Designing a nanobody against a HicA family toxin

The starting design is a 120-residue nanobody, modelled against a type II toxin-antitoxin system HicA family toxin from Paenibacillus.

Target sequence: MAACDPWKYTNVTGEVFRTLRSLAQKEGFHIPNAPSGEFSIRKGGMSLNFHYSWNQNNGGLTITCLKKPSLIGCPMVKGIADQILRQSGGRPA

Starting nanobody: QVQLQESGGGLVQAGGSLRLSCAASGSYDRILSVDWDRQAPGKQRELVATIFKGGLTMYADSVKGRFTISRDNAKNTVYLQMNSLKPEDTAVYYCNANVELPSGGQRDYWGQGTQVTVSS

The predicted pose of the binder on its target:
């Protein structure tokens, strides 16, 4: 069902999640202020759609790419997620 | 509307470097992302790198660690720094800008392409 395997991150504290949302907003994406939800990145009239699930108790965050254009590979999309997570203070699991 | 002009292509020996430029004119502040694509003869067009308006980047696995996309907003120009070039990097390189329209829709604009040839 998902376009890519889920990506997992650690050290996602409340401060890290707030920073993550702020960085995403600078890029034009809107991540909900909630422990889980969906968001989209628009590209060329098409969308990359994501689901996230954040365990505030242990700092675990899972991001799943639900839809992507065929021209954009999963490693390429993971690069976006890794980058924004690293900038916010998260770490790949 | 946006017009794009690529430059910086040429012939270079393997292991060398080139910097491509994509100069934008028009509504630069409405650009949401700029891509570099490439197409070698007989092959499908490949997305090489993207820079989003906030500075996030993404790269194809084949170029990660060797290519760097960057932007100079004062010059309305996006760059692709290509290091450690290999013969398989030989292609026509195109820049593409995804632009937000006043209506809230989006439109893509393409440059004419610039040839990069890497000799062994």

Residues are numbered sequentially along each chain, not by an antibody scheme. All structures and binding effects here are computed rather than measured.

The binder leans mostly on CDR2, whose backbone hydrogen-bonds to target E27 and Q83 while F52, L56 and M58 cover a hydrophobic patch around target I80. Binder S33 and D35 engage target K43, and Q106 in CDR3 rests on target R42. This design is our first lead, and every mutation is made in the binder.

1. Problem: G54 in CDR2 hydrogen-bonds through its backbone to target E27. Compared with the current lead, does the G54N version bind better? Solution: No, predicted binding declines sharply. No reliable pose emerges, suggesting that this spot needs glycine's small size or backbone freedom.

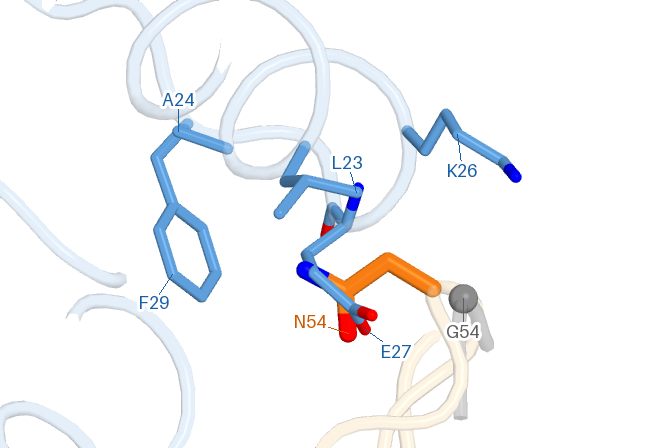
G54N is laid onto the earlier pose near target K26, E27 and F29, with the old residue gray, the new orange and the target's residues blue. Dashes in these pictures mark polar contacts in a single prediction; only those that persist from model to model count as bonds in the text.

2. Problem: G55 also makes a backbone hydrogen bond to target E27, while N98 in CDR3 grazes target K43 and G44. What does G55V/N98R do to binding? Solution: It greatly weakens predicted binding. The model finds no convincing placement. Valine may strain the loop, or arginine may be repelled by target R42 and K43; this step cannot separate them.

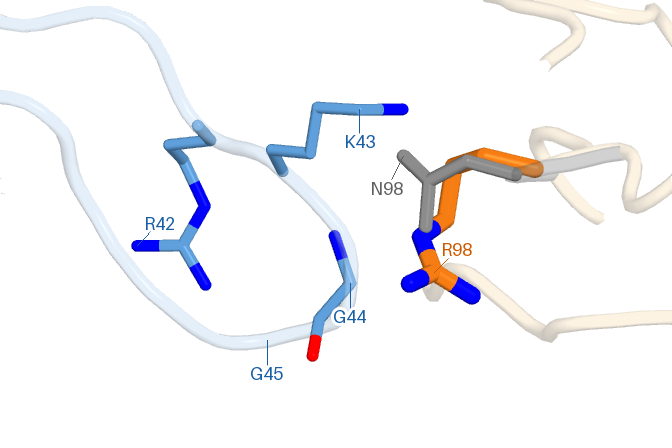
N98R is laid onto the earlier pose beside target R42, K43 and G44.

3. Problem: L56 nestles against target E27, F29, I80, Q83 and I84, and M58 against target M76 and I80. If the L56T/M58F variant were made, would it lose grip? Solution: Yes, its grip is expected to loosen greatly. Its pose is uncertain. Shrinking one side chain while stiffening the other probably spoils the fit to the hydrophobic patch.

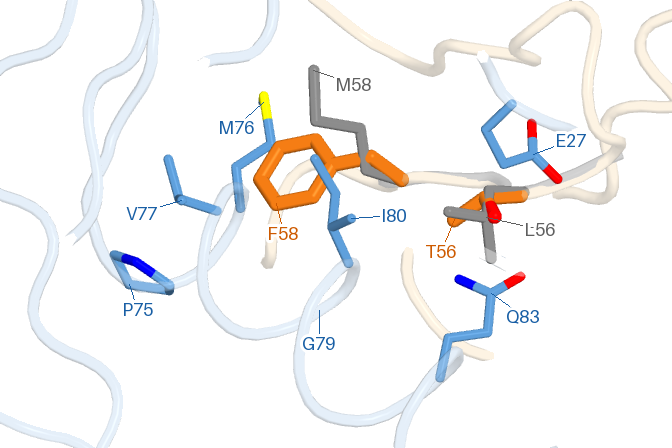
L56T/M58F is superimposed on the earlier pose near target M76, I80 and Q83.

4. Problem: Return to N98, which only brushes target K43 and G44. With N98D, does the binder become less sticky? Solution: No, it is predicted to become stickier, and N98D is carried forward. D98 forms a salt bridge with target K43 and a hydrogen bond to the backbone of target G44. A negative charge seems to suit this basic stretch.

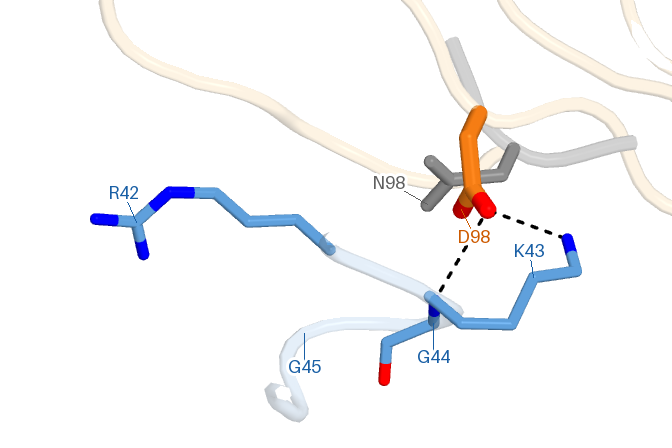
N98D is shown with target R42, K43 and G44.

5. Problem: In the current lead, L56 lies against target E27, Q83 and I84. Does L56K undermine what the lead does well? Solution: Yes, it severely undermines predicted binding. No dependable pose remains. Although target E27 is acidic, the surrounding patch is largely hydrophobic, and burying a charge there is probably costly.

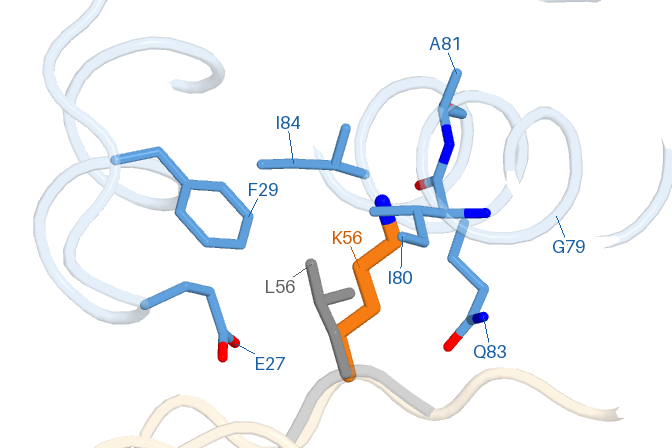
L56K is laid onto the earlier pose among target E27, F29, I80 and I84.

6. Problem: F52 sits against target F29, I41 and I80. Does the F52L version improve on the current lead? Solution: No, computed binding falls steeply. Of those partners, L52 reaches only I80. Leucine is hydrophobic too, but apparently cannot span the surface that an aromatic ring covers.

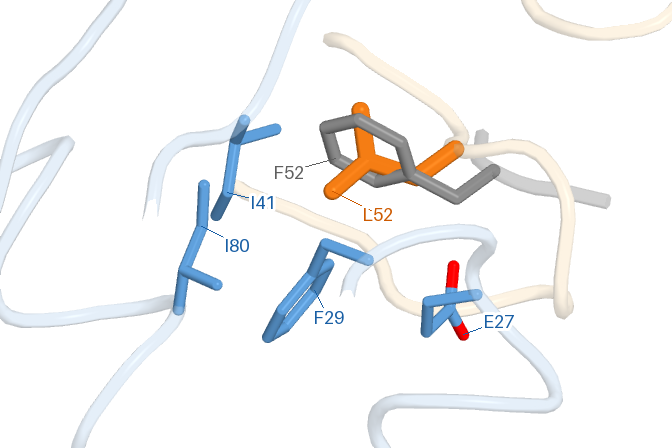
F52L is shown with target F29, I41 and I80.

7. Problem: L32 in CDR1 has no lasting contact with the target. What does L32H do to binding? Solution: It strengthens predicted binding and joins the lead. H32 leans on target R42 and hydrogen-bonds to its backbone. Binder D98 switches its salt bridge from target K43 to R42, and binder S33 loses its bond to K43. Engaging R42 appears to outweigh the losses.

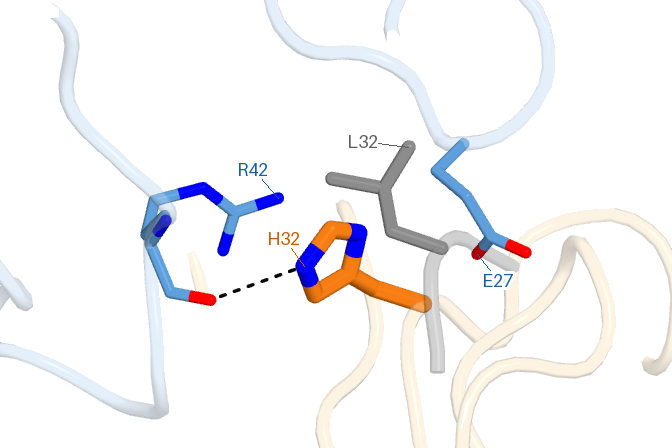
L32H is shown with target E27 and R42.

8. Problem: F52 now touches target I41, K43 and I80. Would an F52W variant lose grip? Solution: No, its modelled grip tightens, so we keep F52W. Tryptophan retains those partners and hydrogen-bonds to the backbone of target R42, as binder H32 gives up its own bond there. The larger ring, with its NH donor, likely suits a hydrophobic surface bordered by exposed backbone.

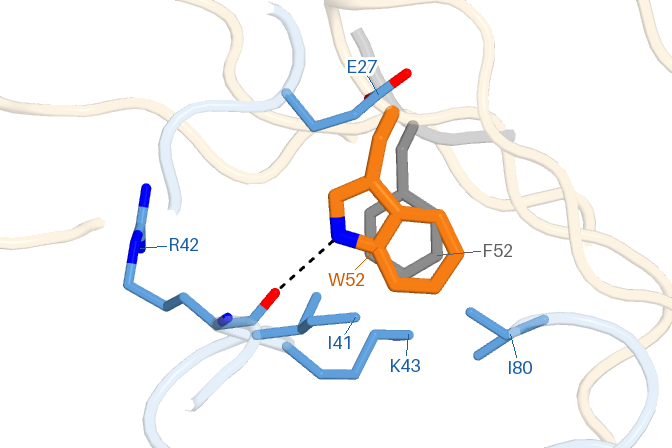
F52W is shown with target I41, R42, K43 and I80.

9. Problem: T50 rests on target K43, while W52 contacts target I41, K43, I80 and the R42 backbone. With T50D/W52F, does the binder become less sticky? Solution: Yes, it is predicted to be far less sticky. D50 gains a salt bridge to target K43, but the tryptophan's hydrogen bond disappears, as do the bridges from binder D98 and E100 to target R42. The new charge pair apparently cannot repay those losses.

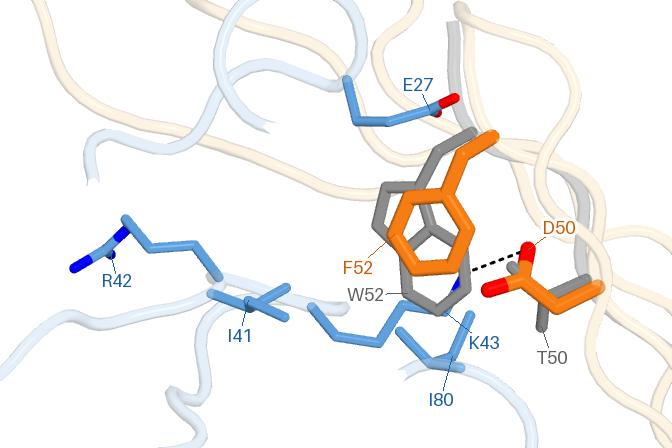
T50D/W52F is shown with target I41, R42, K43 and I80.

10. Problem: K53 lies alongside target E27. Does K53S undermine the current lead? Solution: Yes, predicted binding weakens. This happens even though S53 hydrogen-bonds to the backbone of target K26 and E27, so the contacts do not readily explain it. Lysine's length or positive charge may be useful beside the glutamate.

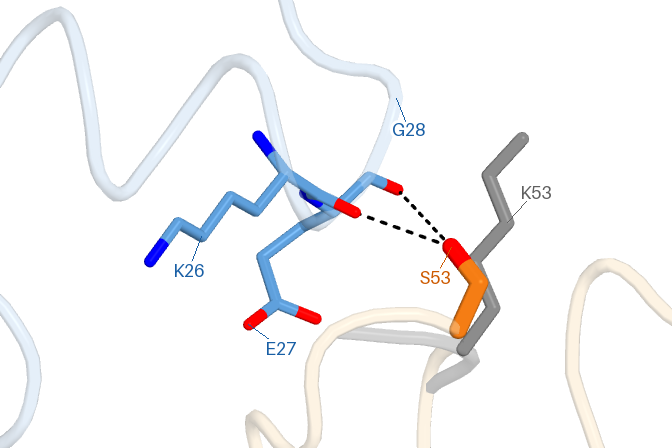
K53S is shown with target K26, E27 and G28.

11. Problem: G55 holds target E27 through a backbone hydrogen bond. Does the G55N version bind better than the current lead? Solution: No, predicted binding is on a par, and the lead keeps glycine. N55 makes the same backbone bond, which suggests that its side chain is tolerated but adds little.

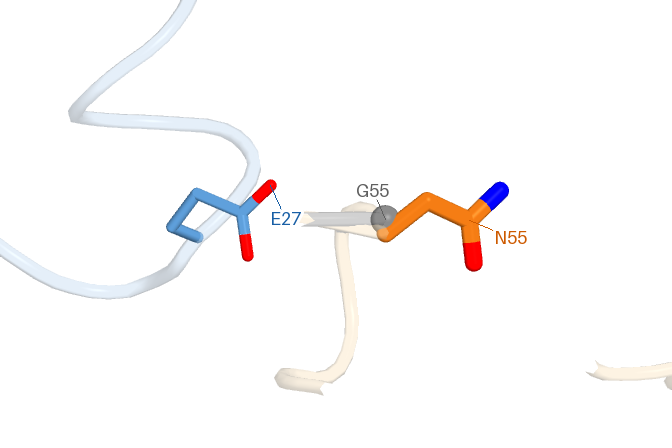
G55N is shown with target E27.

12. Problem: In CDR3, E100 forms a salt bridge with target R42, while D108 has no persistent target contact. What does E100D/D108I do to binding? Solution: It strengthens computed binding, and both mutations are carried forward. The shorter D100 keeps the bridge, I108 settles against target G44, and binder Q106 bonds to that glycine's backbone in place of binder D98. A closer CDR3 fit is plausible, but neither mutation can be credited alone.

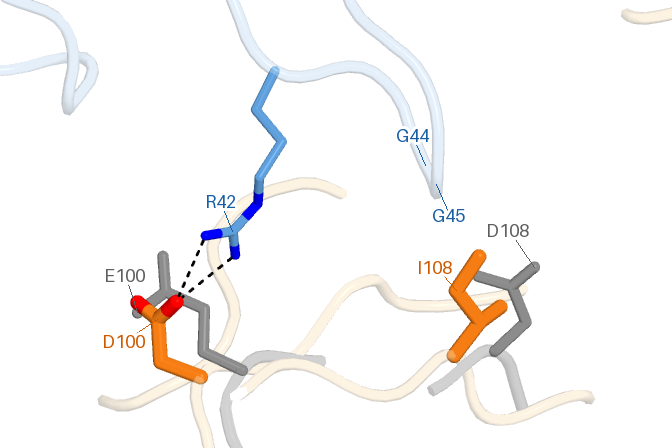
E100D/D108I is shown with target R42, G44 and G45.

13. Problem: H32 touches target G28 and R42, and the G54 backbone bonds to target E27. If H32L/G54Q were made, would it lose grip? Solution: Yes, its predicted grip loosens greatly. Q54 keeps the bond and touches target K26 and E27, but L32 makes no stable contact, and binder W52 loses its hydrogen bond. Given steps 1 and 7, both mutations may contribute.

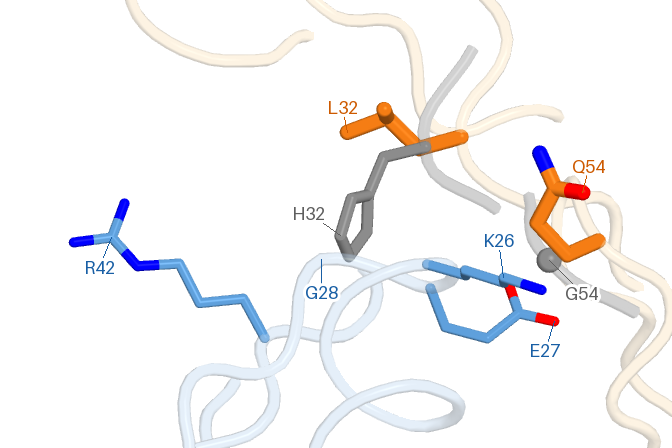
H32L/G54Q is shown with target K26, E27, G28 and R42.

14. Problem: T57 hydrogen-bonds to target Q83 through both backbone and side chain, while V99 skims target R42. With T57L/V99I, does the binder become less sticky? Solution: No, it is modelled as about equally sticky, and the lead is unchanged. L57 keeps the backbone bond and I99 remains peripheral, so the threonine hydroxyl looks dispensable, at least in this pairing.

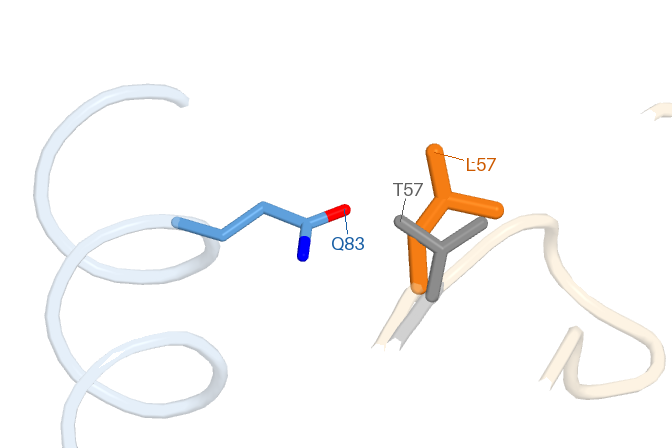
T57L is shown with target Q83.

15. Problem: Consider G54 and its backbone bond to target E27. Does G54D undermine what the current lead does well? Solution: Yes, predicted binding suffers badly. No trustworthy pose is found. Repulsion from target E27 could contribute, but neutral asparagine also fared poorly, so losing glycine is the likelier cause.

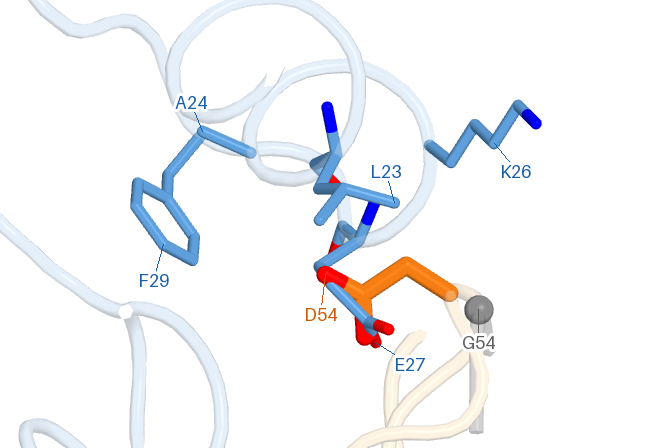
G54D is laid onto the earlier pose near target K26, E27 and F29.

16. Problem: D98 forms a salt bridge with target R42. Does the D98M version improve on the current lead? Solution: No, computed binding drops sharply. M98 still touches the arginine but cannot pair with its charge, and binder Q106 loses its bond to target G44. Together with step 4, this argues that the carboxylate matters here.

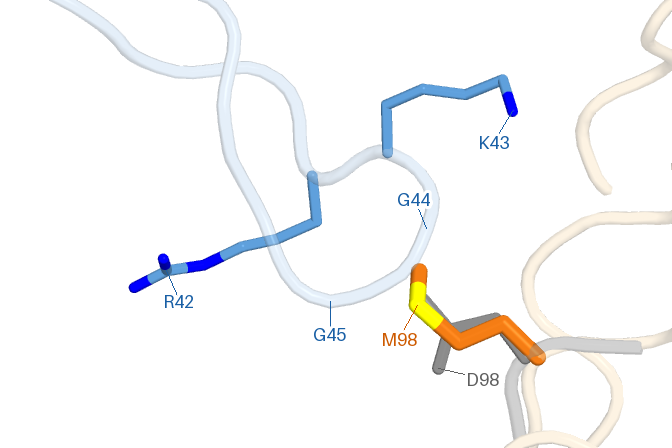
D98M is shown with target R42, K43 and G44.

17. Problem: G54 meets target E27 through its backbone. What does G54T do to binding? Solution: It greatly weakens predicted binding. The complex has no well-defined pose. Threonine branches close to the backbone and probably restricts a turn that glycine makes easily.

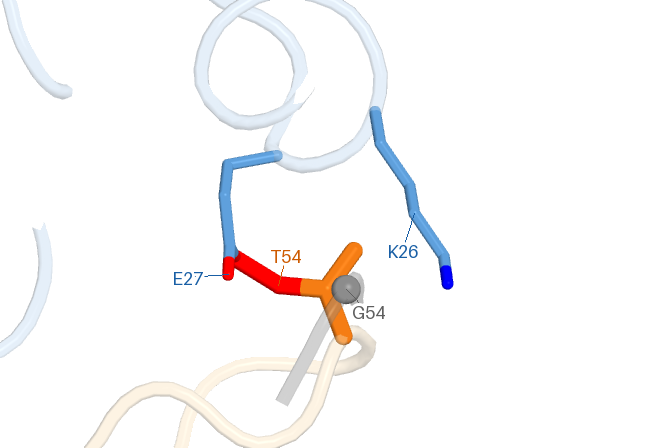
G54T is superimposed on the earlier pose beside target K26 and E27.

18. Problem: T50 sits against target K43. Would a T50W variant lose grip? Solution: Yes, a much looser grip is predicted. W50 reaches target R42 and K43, but binder W52 loses its contacts with both, and binder H32 comes off R42. The bulky ring seems to displace useful neighbours.

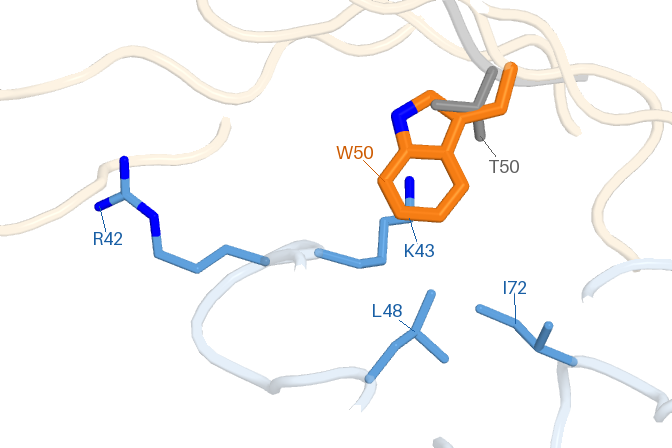
T50W is shown with target R42, K43, L48 and I72.

19. Problem: W52 covers target I41, K43 and I80 and bonds to the backbone of target R42. Does W52F alone undermine the current lead? Solution: Yes, it heavily undermines predicted binding. F52 keeps the same packing partners but cannot donate the hydrogen bond, and binder H32 taking over that bond does not rescue it. Tryptophan's donor and size probably both help, and its removal could be enough to explain step 9.

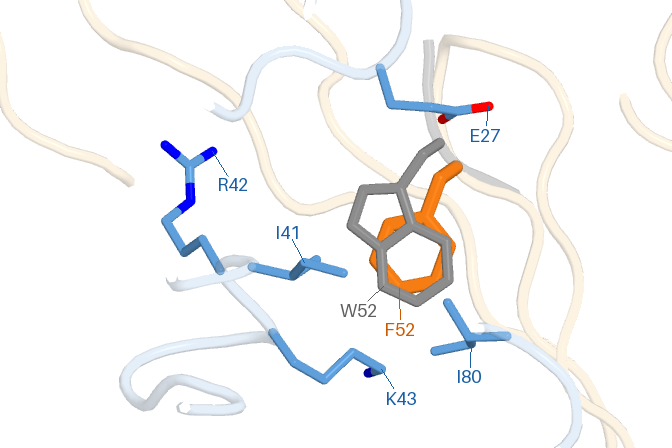
W52F is shown with target I41, R42, K43 and I80.

The best design overall is the lead from step 12, carrying L32H/F52W/N98D/E100D/D108I. It is predicted to bind far better than the start, and its interface is modelled with confidence.

Final nanobody: QVQLQESGGGLVQAGGSLRLSCAASGSYDRIHSVDWDRQAPGKQRELVATIWKGGLTMYADSVKGRFTISRDNAKNTVYLQMNSLKPEDTAVYYCNADVDLPSGGQRIYWGQGTQVTVSS

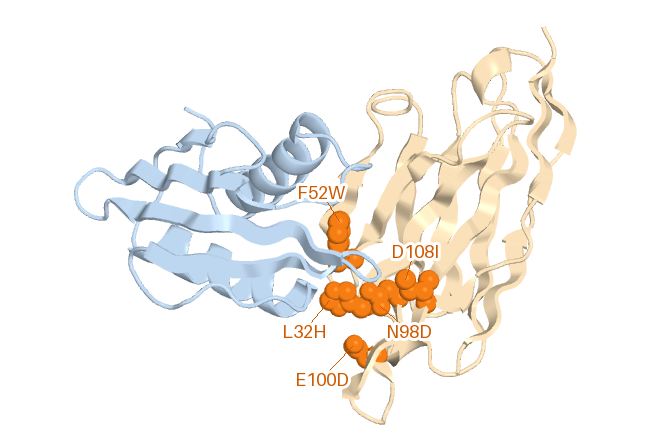
The final complex shows the target in pale blue and the binder in pale orange, with the side chains changed by L32H/F52W/N98D/E100D/D108I as orange spheres.

So what does this target want from a binder? Along its basic strand, the predictions favor well-placed acids: binder D98 and D100 facing target R42, and binder D35 facing target K43. They also favor histidine at binder position 32, against target R42, and tryptophan at 52, which combines hydrophobic packing with a bond to the target backbone. Binder I108 fits against target G44, though its benefit is seen only together with D100.

Against the target's helices, the predictions favor keeping binder K53 and G54 beside target E27, and the hydrophobic L56 and M58 over target I80. Binder positions 55 and 57 appear to work mainly through their backbones and tolerate some change. The changes to avoid are a side chain at 54, a smaller residue at 52, a positive charge at 56, a bulky ring at 50 and loss of the acid at 98.